The binder covers an exposed beta-strand edge of its target, a NUDIX domain-containing protein from Actinomycetes, along with part of a neighbouring helix. This surface offers backbone groups for hydrogen bonding and a run of nonpolar side chains bordered by charged ones.

Target sequence: MEPSKHFGVYAVWRQDGRIVLVRKARGPYVGLLDLPGGSPEPGESELMTLRRELQEECGVELVRVVDSAVFEFQVDRDSFARSIDFTHSGVVSRVEVASDVVEDITAEDARGVVLATAADAGMFSPLVVEALRHFPDLAP

Starting sequence of the 63-residue minibinder: EEVLRIARAIVRGNLSDEELRRLQEELNRRYADRGIEFEIFRVDPGAALGEFPYIFVIIRYLN

This is the structural model for those sequences.
Amino acid sequence: MEPSKHFGVYAVWRQDGRIVLVRKARGPYVGLLDLPGGSPEPGESELMTLRRELQEECGVELVRVVDSAVFEFQVDRDSFARSIDFTHSGVVSRVEVASDVVEDITAEDARGVVLATAADAGMFSPLVVEALRHFPDLAP
Amino acid sequence: EEVLRIARAIVRGNLSDEELRRLQEELNRRYADRGIEFEIFRVDPGAALGEFPYIFVIIRYLN
């Protein structure tokens, strides 16, 4: 079992009583709903990263960061319940954005943006679960 | 960026609960005039995580 690590910068916010998530296409969380975000590119601050990722993944402009939560935790099961040695670290920020996200409701588009409700909780990544524990006002 | 770097060092460290509490008080004293508040917890993992507690640092930006 090979150890792996990932550092990311993520945003969480509500839109119309739902939480904006993205479906993971690969990695330990493949198939799950995860927070929008990603890793800094060379030369990027964490704020620059967050702004870029929100534009790229959700098509929205970051207005401000309200709170941030810094984390590093061990994940020992992937989305197929296989044993893994994965360290997930990063920063989750509660944010305000300038516009609403447009979800493609056709479901044929594999773009990954989902406006999630409590009914989707079985598909939340470990990061989403932990983020909602620490920012409970944002739970759908 | 400075407060995020501090928070990351705390998260990756191995301070005791008492040491974390003292550090939180010192950071809050140090950063009070900048409108920044720290909250530091040791947290039992959720169902999908491993079995070991982790440290969680909230940084609040007070206006």

At the start, the binder's second strand pairs with the target's edge at Ser68 and Val70, its first helix lies across target Val70 to Glu72, and a loop reaches toward target Pro126. These structures are computed, and the effect of each substitution is inferred from how a structure prediction rates the interface, with nothing measured. Each candidate is built on, and compared with, the best design so far, called the incumbent.

What happens when A7I and V11A are made together in the binder's first helix? Ala7 rests on target Val70, while Val11 spans target Val70, Phe71 and Glu72. The candidate ranks far worse, and the prediction cannot place it reliably on the target. Crowding at position 7 or lost nonpolar contact at position 11 could each be responsible.

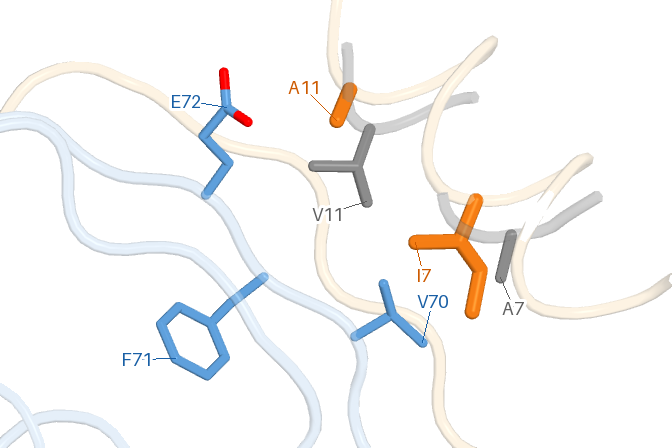
A7I and V11A are laid onto the earlier pose, with old side chains gray, new ones orange, and target Val70, Phe71 and Glu72 blue. In every panel, a dashed line is a polar contact in that particular model; the text follows the consensus of the predictions, so the two can differ.

How do Y54R and I59W fare in the second strand? Binder Tyr54 lies against target Phe73 and Glu130 and hydrogen bonds to the latter, while Ile59 pairs its backbone with target Ser68. This candidate comes out far behind in the prediction, with no dependable binding arrangement. Arginine removes an aromatic ring and tryptophan adds considerable bulk, but their effects cannot be separated here.

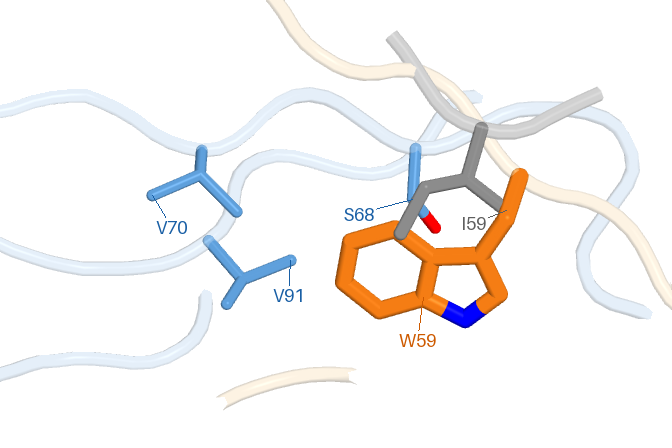
I59W is shown with target Ser68, Val70 and Val91.

What does I59S do alone? The bond from binder Ile59 to target Ser68 uses backbone atoms, which serine also has. The candidate ranks far lower, and its position on the target is uncertain. Isoleucine's branched, nonpolar side chain favors strand geometry, so it may be holding the backbone ready for pairing.

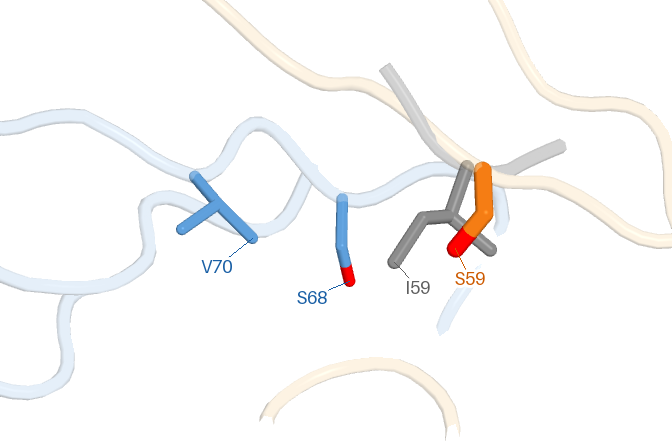
I59S is laid onto the earlier pose beside target Ser68 and Val70.

Where do V43L and I55V leave the design? Val43, in the binder's first strand, touches target His134, and Ile55, in the second, only grazes target Val70. The candidate is predicted to bind far worse and finds no convincing placement. Both substitutions preserve nonpolar character, so side-chain shape may matter, though these modest contacts do not explain so large a drop.

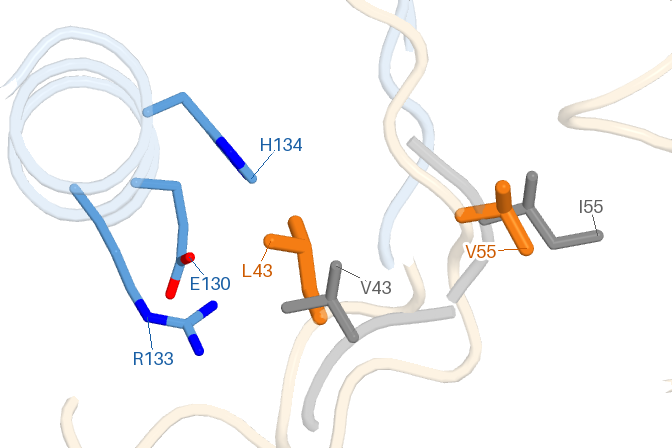
V43L and I55V appear with target Glu130, Arg133 and His134.

How does the first helix respond to A7T? Binder Ala7 meets target Val70 with just a methyl group. Threonine ranks far worse, leaving no trustworthy view of its contacts. It is larger, more polar and less suited to helices than alanine, and the result suggests a tight fit at this spot.

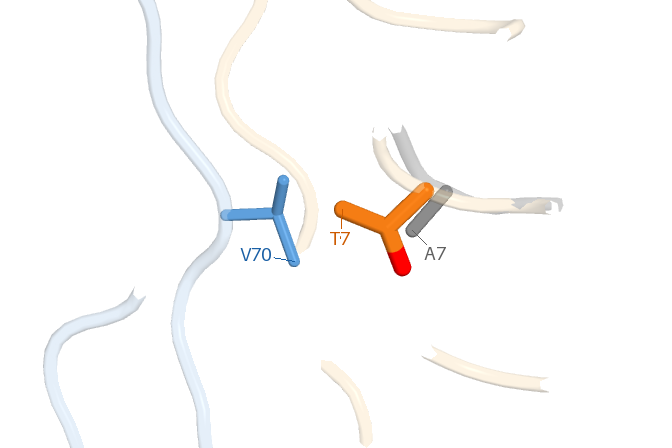
A7T is laid onto the earlier pose next to target Val70.

What is the effect of Y54S? It removes the binder ring that lies against target Phe73 and presents a hydroxyl to target Glu130. The candidate comes out behind, without a reliable modelled complex. Serine also has a hydroxyl, but is probably too short to reach the glutamate or cover the phenylalanine.

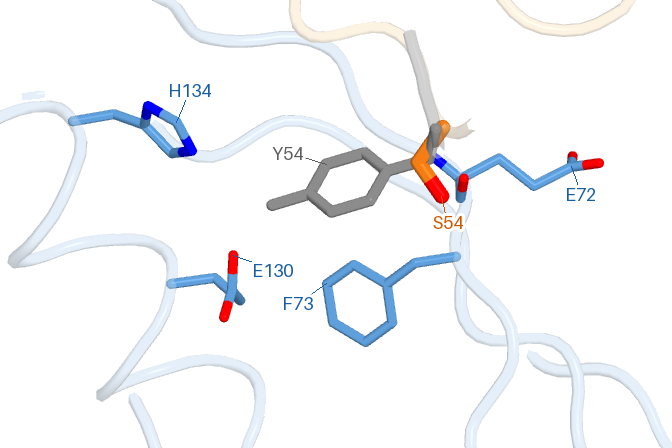
Y54S is laid onto the earlier pose among target Glu72, Phe73, Glu130 and His134.

How does L49F, in the binder's loop, compare with the incumbent? Leu49 nestles against target Phe73 and Glu130. Phenylalanine is predicted to bind worse, and where the candidate sits is unclear. A larger, rigid ring may fit poorly in the space that leucine occupies.

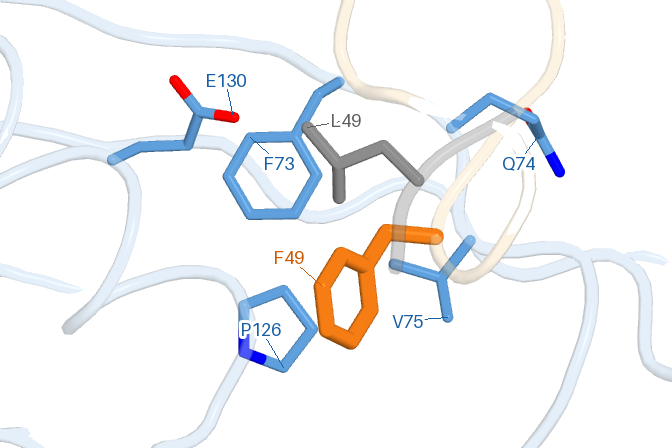
L49F is shown near target Phe73, Pro126 and Glu130.

What comes of combining V11S with D44V? Binder Val11 covers target Val70, Phe71 and Glu72, and Asp44, in the loop, makes a backbone hydrogen bond to target Arg133. The pair ranks lower and yields no firm placement, so the starting design remains the incumbent. Shrinking position 11 plausibly weakens nonpolar packing, although D44V could also contribute.

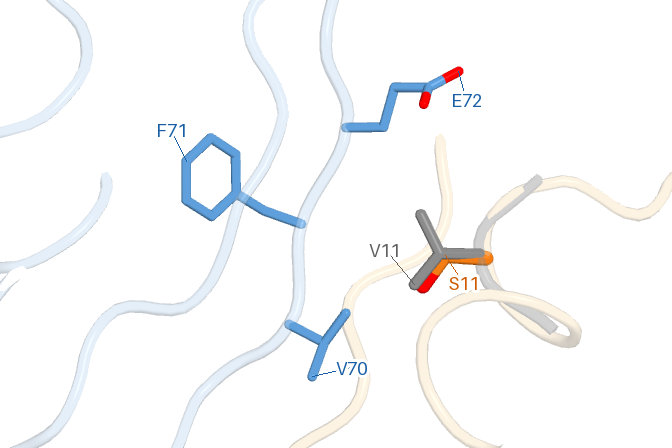
V11S is laid onto the earlier pose over target Val70, Phe71 and Glu72.

What happens with E51I and F52K in the loop? Neither Glu51 nor Phe52 of the binder has a consistent target contact. The candidate ranks far better and becomes the incumbent, carrying both substitutions forward. Ile51 now presses against target Phe73 and Pro126, while Lys52 lies along target Gln74 and pairs with its backbone.

Nearby, binder Gly50 gains a backbone bond to target Asp76, and binder Leu49 trades target Phe73 for Val129. Binder Asp44 and Ala48 lose their contacts with target Arg133 and Pro126, respectively. The loop appears to settle differently, covering a nonpolar patch and extending the strand pairing, but neither substitution can be credited alone.

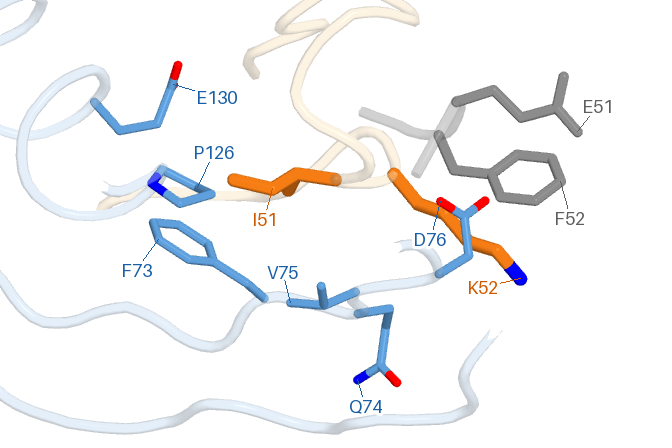
E51I and F52K are shown with target Phe73, Gln74, Asp76 and Pro126, the old binder laid onto the new pose.

How do I51P and K52P fare at those same positions? Binder Ile51 covers target Phe73 and Pro126, and Lys52 is backbone-bonded to target Gln74. The prolines come out far behind, and the complex is no longer well defined. Proline restricts the backbone and has no amide hydrogen to donate, so disrupted pairing is a likely cause.

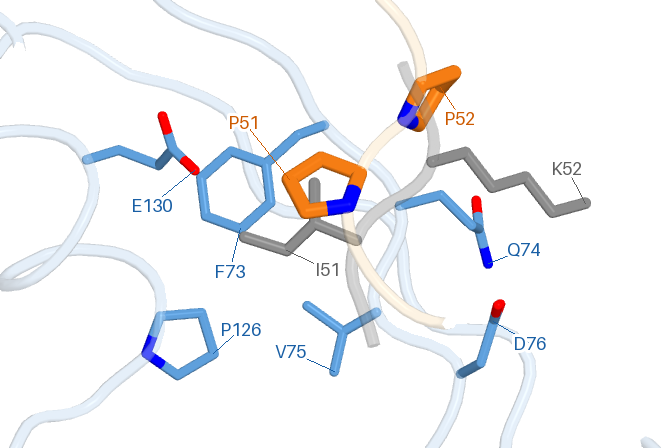
I51P and K52P appear beside target Phe73, Gln74, Asp76 and Pro126.

What follows from F41S together with Y54R? Binder Phe41 merely brushes target His134, whereas Tyr54 contacts target Phe73 and now hydrogen bonds to both Glu130 and His134. The candidate is predicted to bind far worse, with no credible placement. Losing the tyrosine is the likelier cause, given the earlier result for Y54S alone, but this pair does not isolate it.

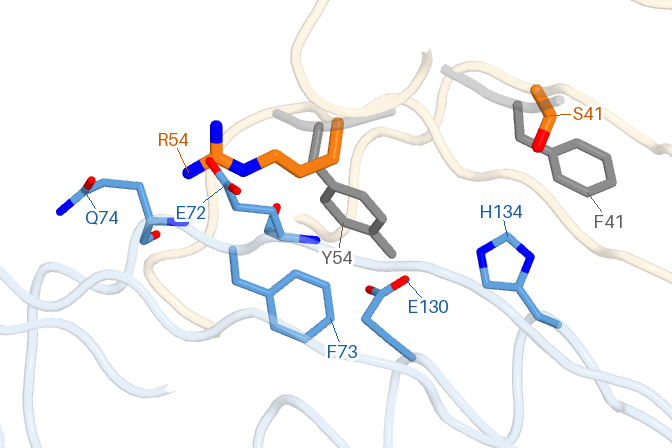
F41S and Y54R are shown with target Phe73, Glu130 and His134.

How does A7M rank? It puts a long, flexible, helix-compatible side chain where binder Ala7 touches target Val70. It ranks far lower than the incumbent. Met7 reaches target Ala69 as well as Val70, and the binder's second strand gains packing, but binder Leu4, Arg8 and Leu49 lose packing against target Val91, Phe7 and Glu130, respectively. Extra bulk probably shifts the helix, which would also fit the isoleucine and threonine results.

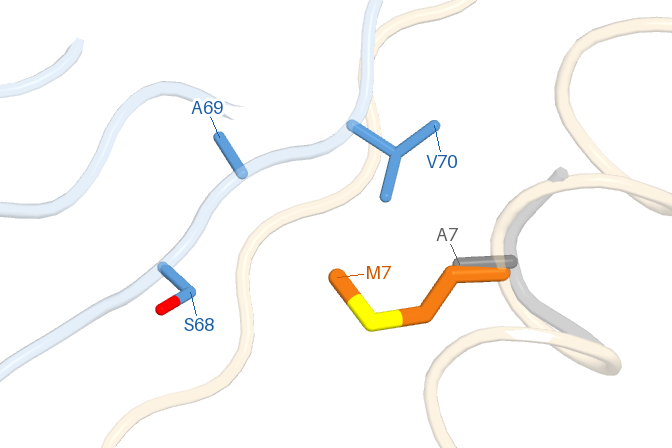
A7M is shown beside target Ser68, Ala69 and Val70.

What does F41R do in the first strand? Binder Phe41 makes only glancing contact with target His134. Arginine comes out ahead in the prediction, and this candidate takes over as the incumbent. Arg41 hydrogen bonds to target His134, and binder Leu49 gains contact with target Pro126. A long side chain with a polar tip seems to suit this histidine better than a ring that hardly reaches it.

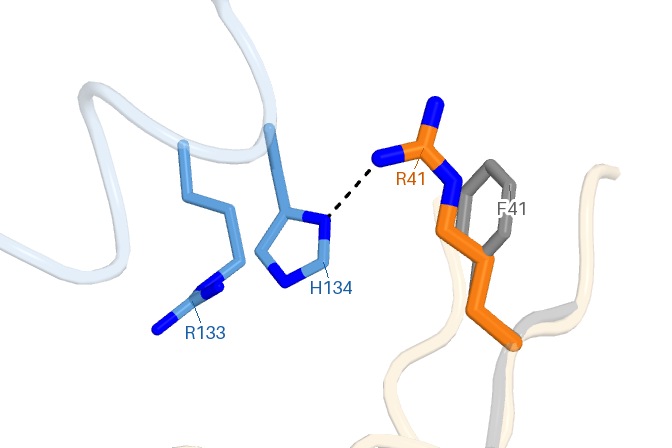
F41R appears next to target Arg133 and His134.

Where do F56T and I59V place the candidate? Binder Phe56 sits against target Ala69, Phe71 and His134, and Ile59 pairs with target Ser68. The ranking is about the same, and the incumbent stays. Thr56 still touches target His134 and hydrogen bonds to the backbone of target Val70, while Val59 preserves the pairing. Binder Pro45 and Ile51 also pick up target Glu130, and binder Ile58 meets target Ala69. These gains may offset the lost ring, and valine, unlike serine, keeps position 59 branched and nonpolar.

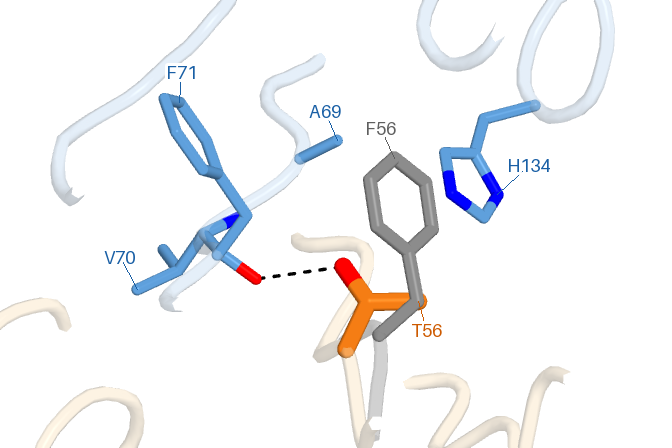
F56T is shown among target Ala69, Val70, Phe71 and His134.

What is the effect of Y61F, which removes a hydroxyl? Binder Tyr61 rests on target Asp67 and pairs its backbone with target Val66. The candidate ranks worse. Phe61 keeps both interactions and adds target Val65, while binder Leu49 loses target Pro126. The local contacts do not explain the drop, though a hydroxyl may suit the polar surroundings.

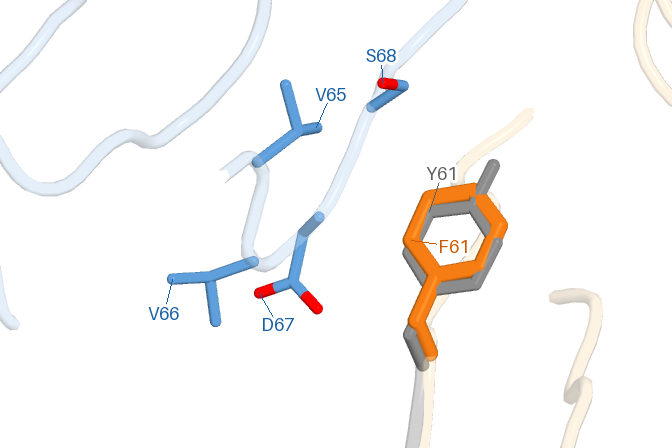
Y61F appears alongside target Val65, Val66, Asp67 and Ser68.

How do E1S and L49V fare together? Binder Glu1 has no lasting target contact, and Leu49 touches target Pro126, Val129 and Glu130. The candidate is predicted to bind better, so both substitutions pass into the new incumbent. Val49 retains only target Pro126, Ser1 grazes target Glu46, and binder Leu4 gains packing on that glutamate. Removing a negative charge near it may help, as may a smaller loop residue, but the contributions are unresolved.

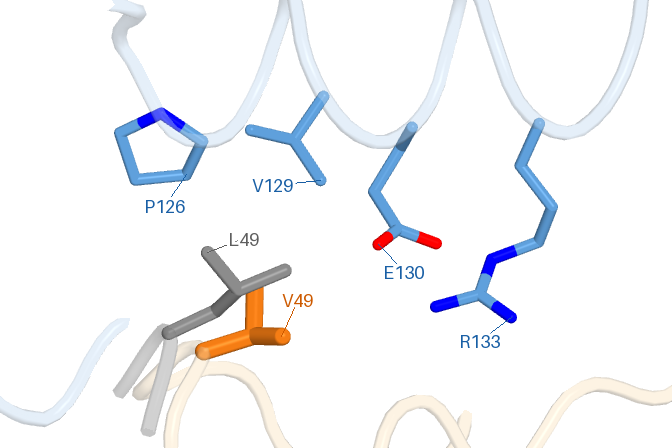
L49V is shown with target Pro126, Val129, Glu130 and Arg133.

What happens with V57W? Binder Val57 sits in the middle of the paired strand, backbone-bonded to target Val70. Tryptophan comes out far behind, and the prediction settles on no clear complex. Its large ring probably disturbs the packing that keeps the strands aligned.

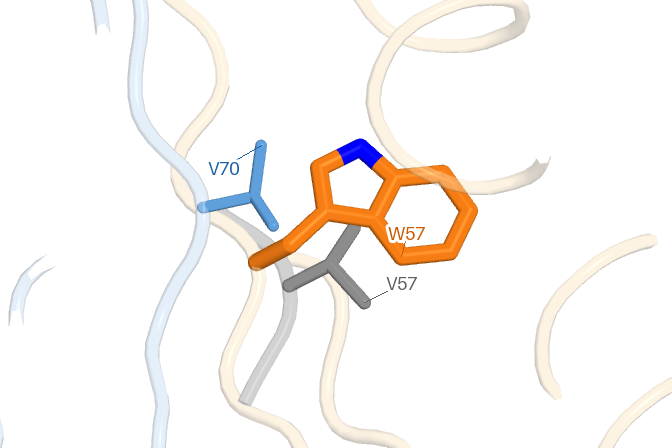
V57W is shown beside target Val70.

How do I51H and Y61E compare with the incumbent? Binder Ile51 covers target Phe73 and Pro126, while Tyr61 now lies against target Val65 and Asp67 and pairs with Val66. The candidate ranks lower. His51 hydrogen bonds to target Asp76 in place of the nonpolar packing, and Glu61 scarcely reaches target Val66. Other contacts shift too, with binder Val43 replacing Arg41 against target His134. Uncovering the nonpolar patch and placing a negative charge near target Asp67 are both plausible costs.

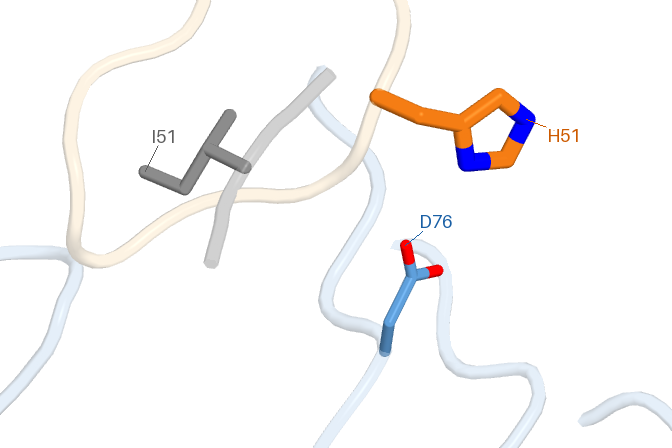
I51H is shown with target Asp76, the old binder laid onto the new pose.

The best design overall carries E1S, F41R, L49V, E51I and F52K. It ranks far better than the start, and its interface is predicted with confidence.

Final sequence: SEVLRIARAIVRGNLSDEELRRLQEELNRRYADRGIEFEIRRVDPGAAVGIKPYIFVIIRYLN

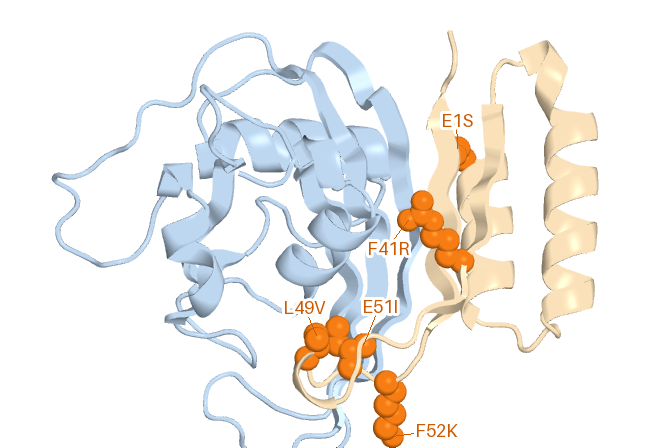
The whole final complex shows the target in pale blue and the binder in pale orange, with side chains that differ from the start as orange spheres.

Against this target, the predictions favor extended backbone pairing, with binder positions 61, 59, 57, 52 and 50 meeting target Val66, Ser68, Val70, Gln74 and Asp76, respectively. Compact, branched nonpolar residues suit positions 57 and 59. In the binder's helix, the preference is for a small alanine at 7 and probably a valine at 11, with Arg8 and Arg12 forming salt bridges to target Glu46 and Glu72.

The predictions also favor tyrosine at binder positions 54 and 61, arginine at 41 facing target His134, and a loop in which Ile51, alongside Lys52, covers target Phe73 and Pro126. A modest aliphatic side chain suits position 49, while the ring at 56 appears replaceable, at least by threonine in company with I59V. They argue against added bulk at binder positions 7, 49 and 57, serine at 54 or 59, and a pair of prolines where the loop joins the target's strand.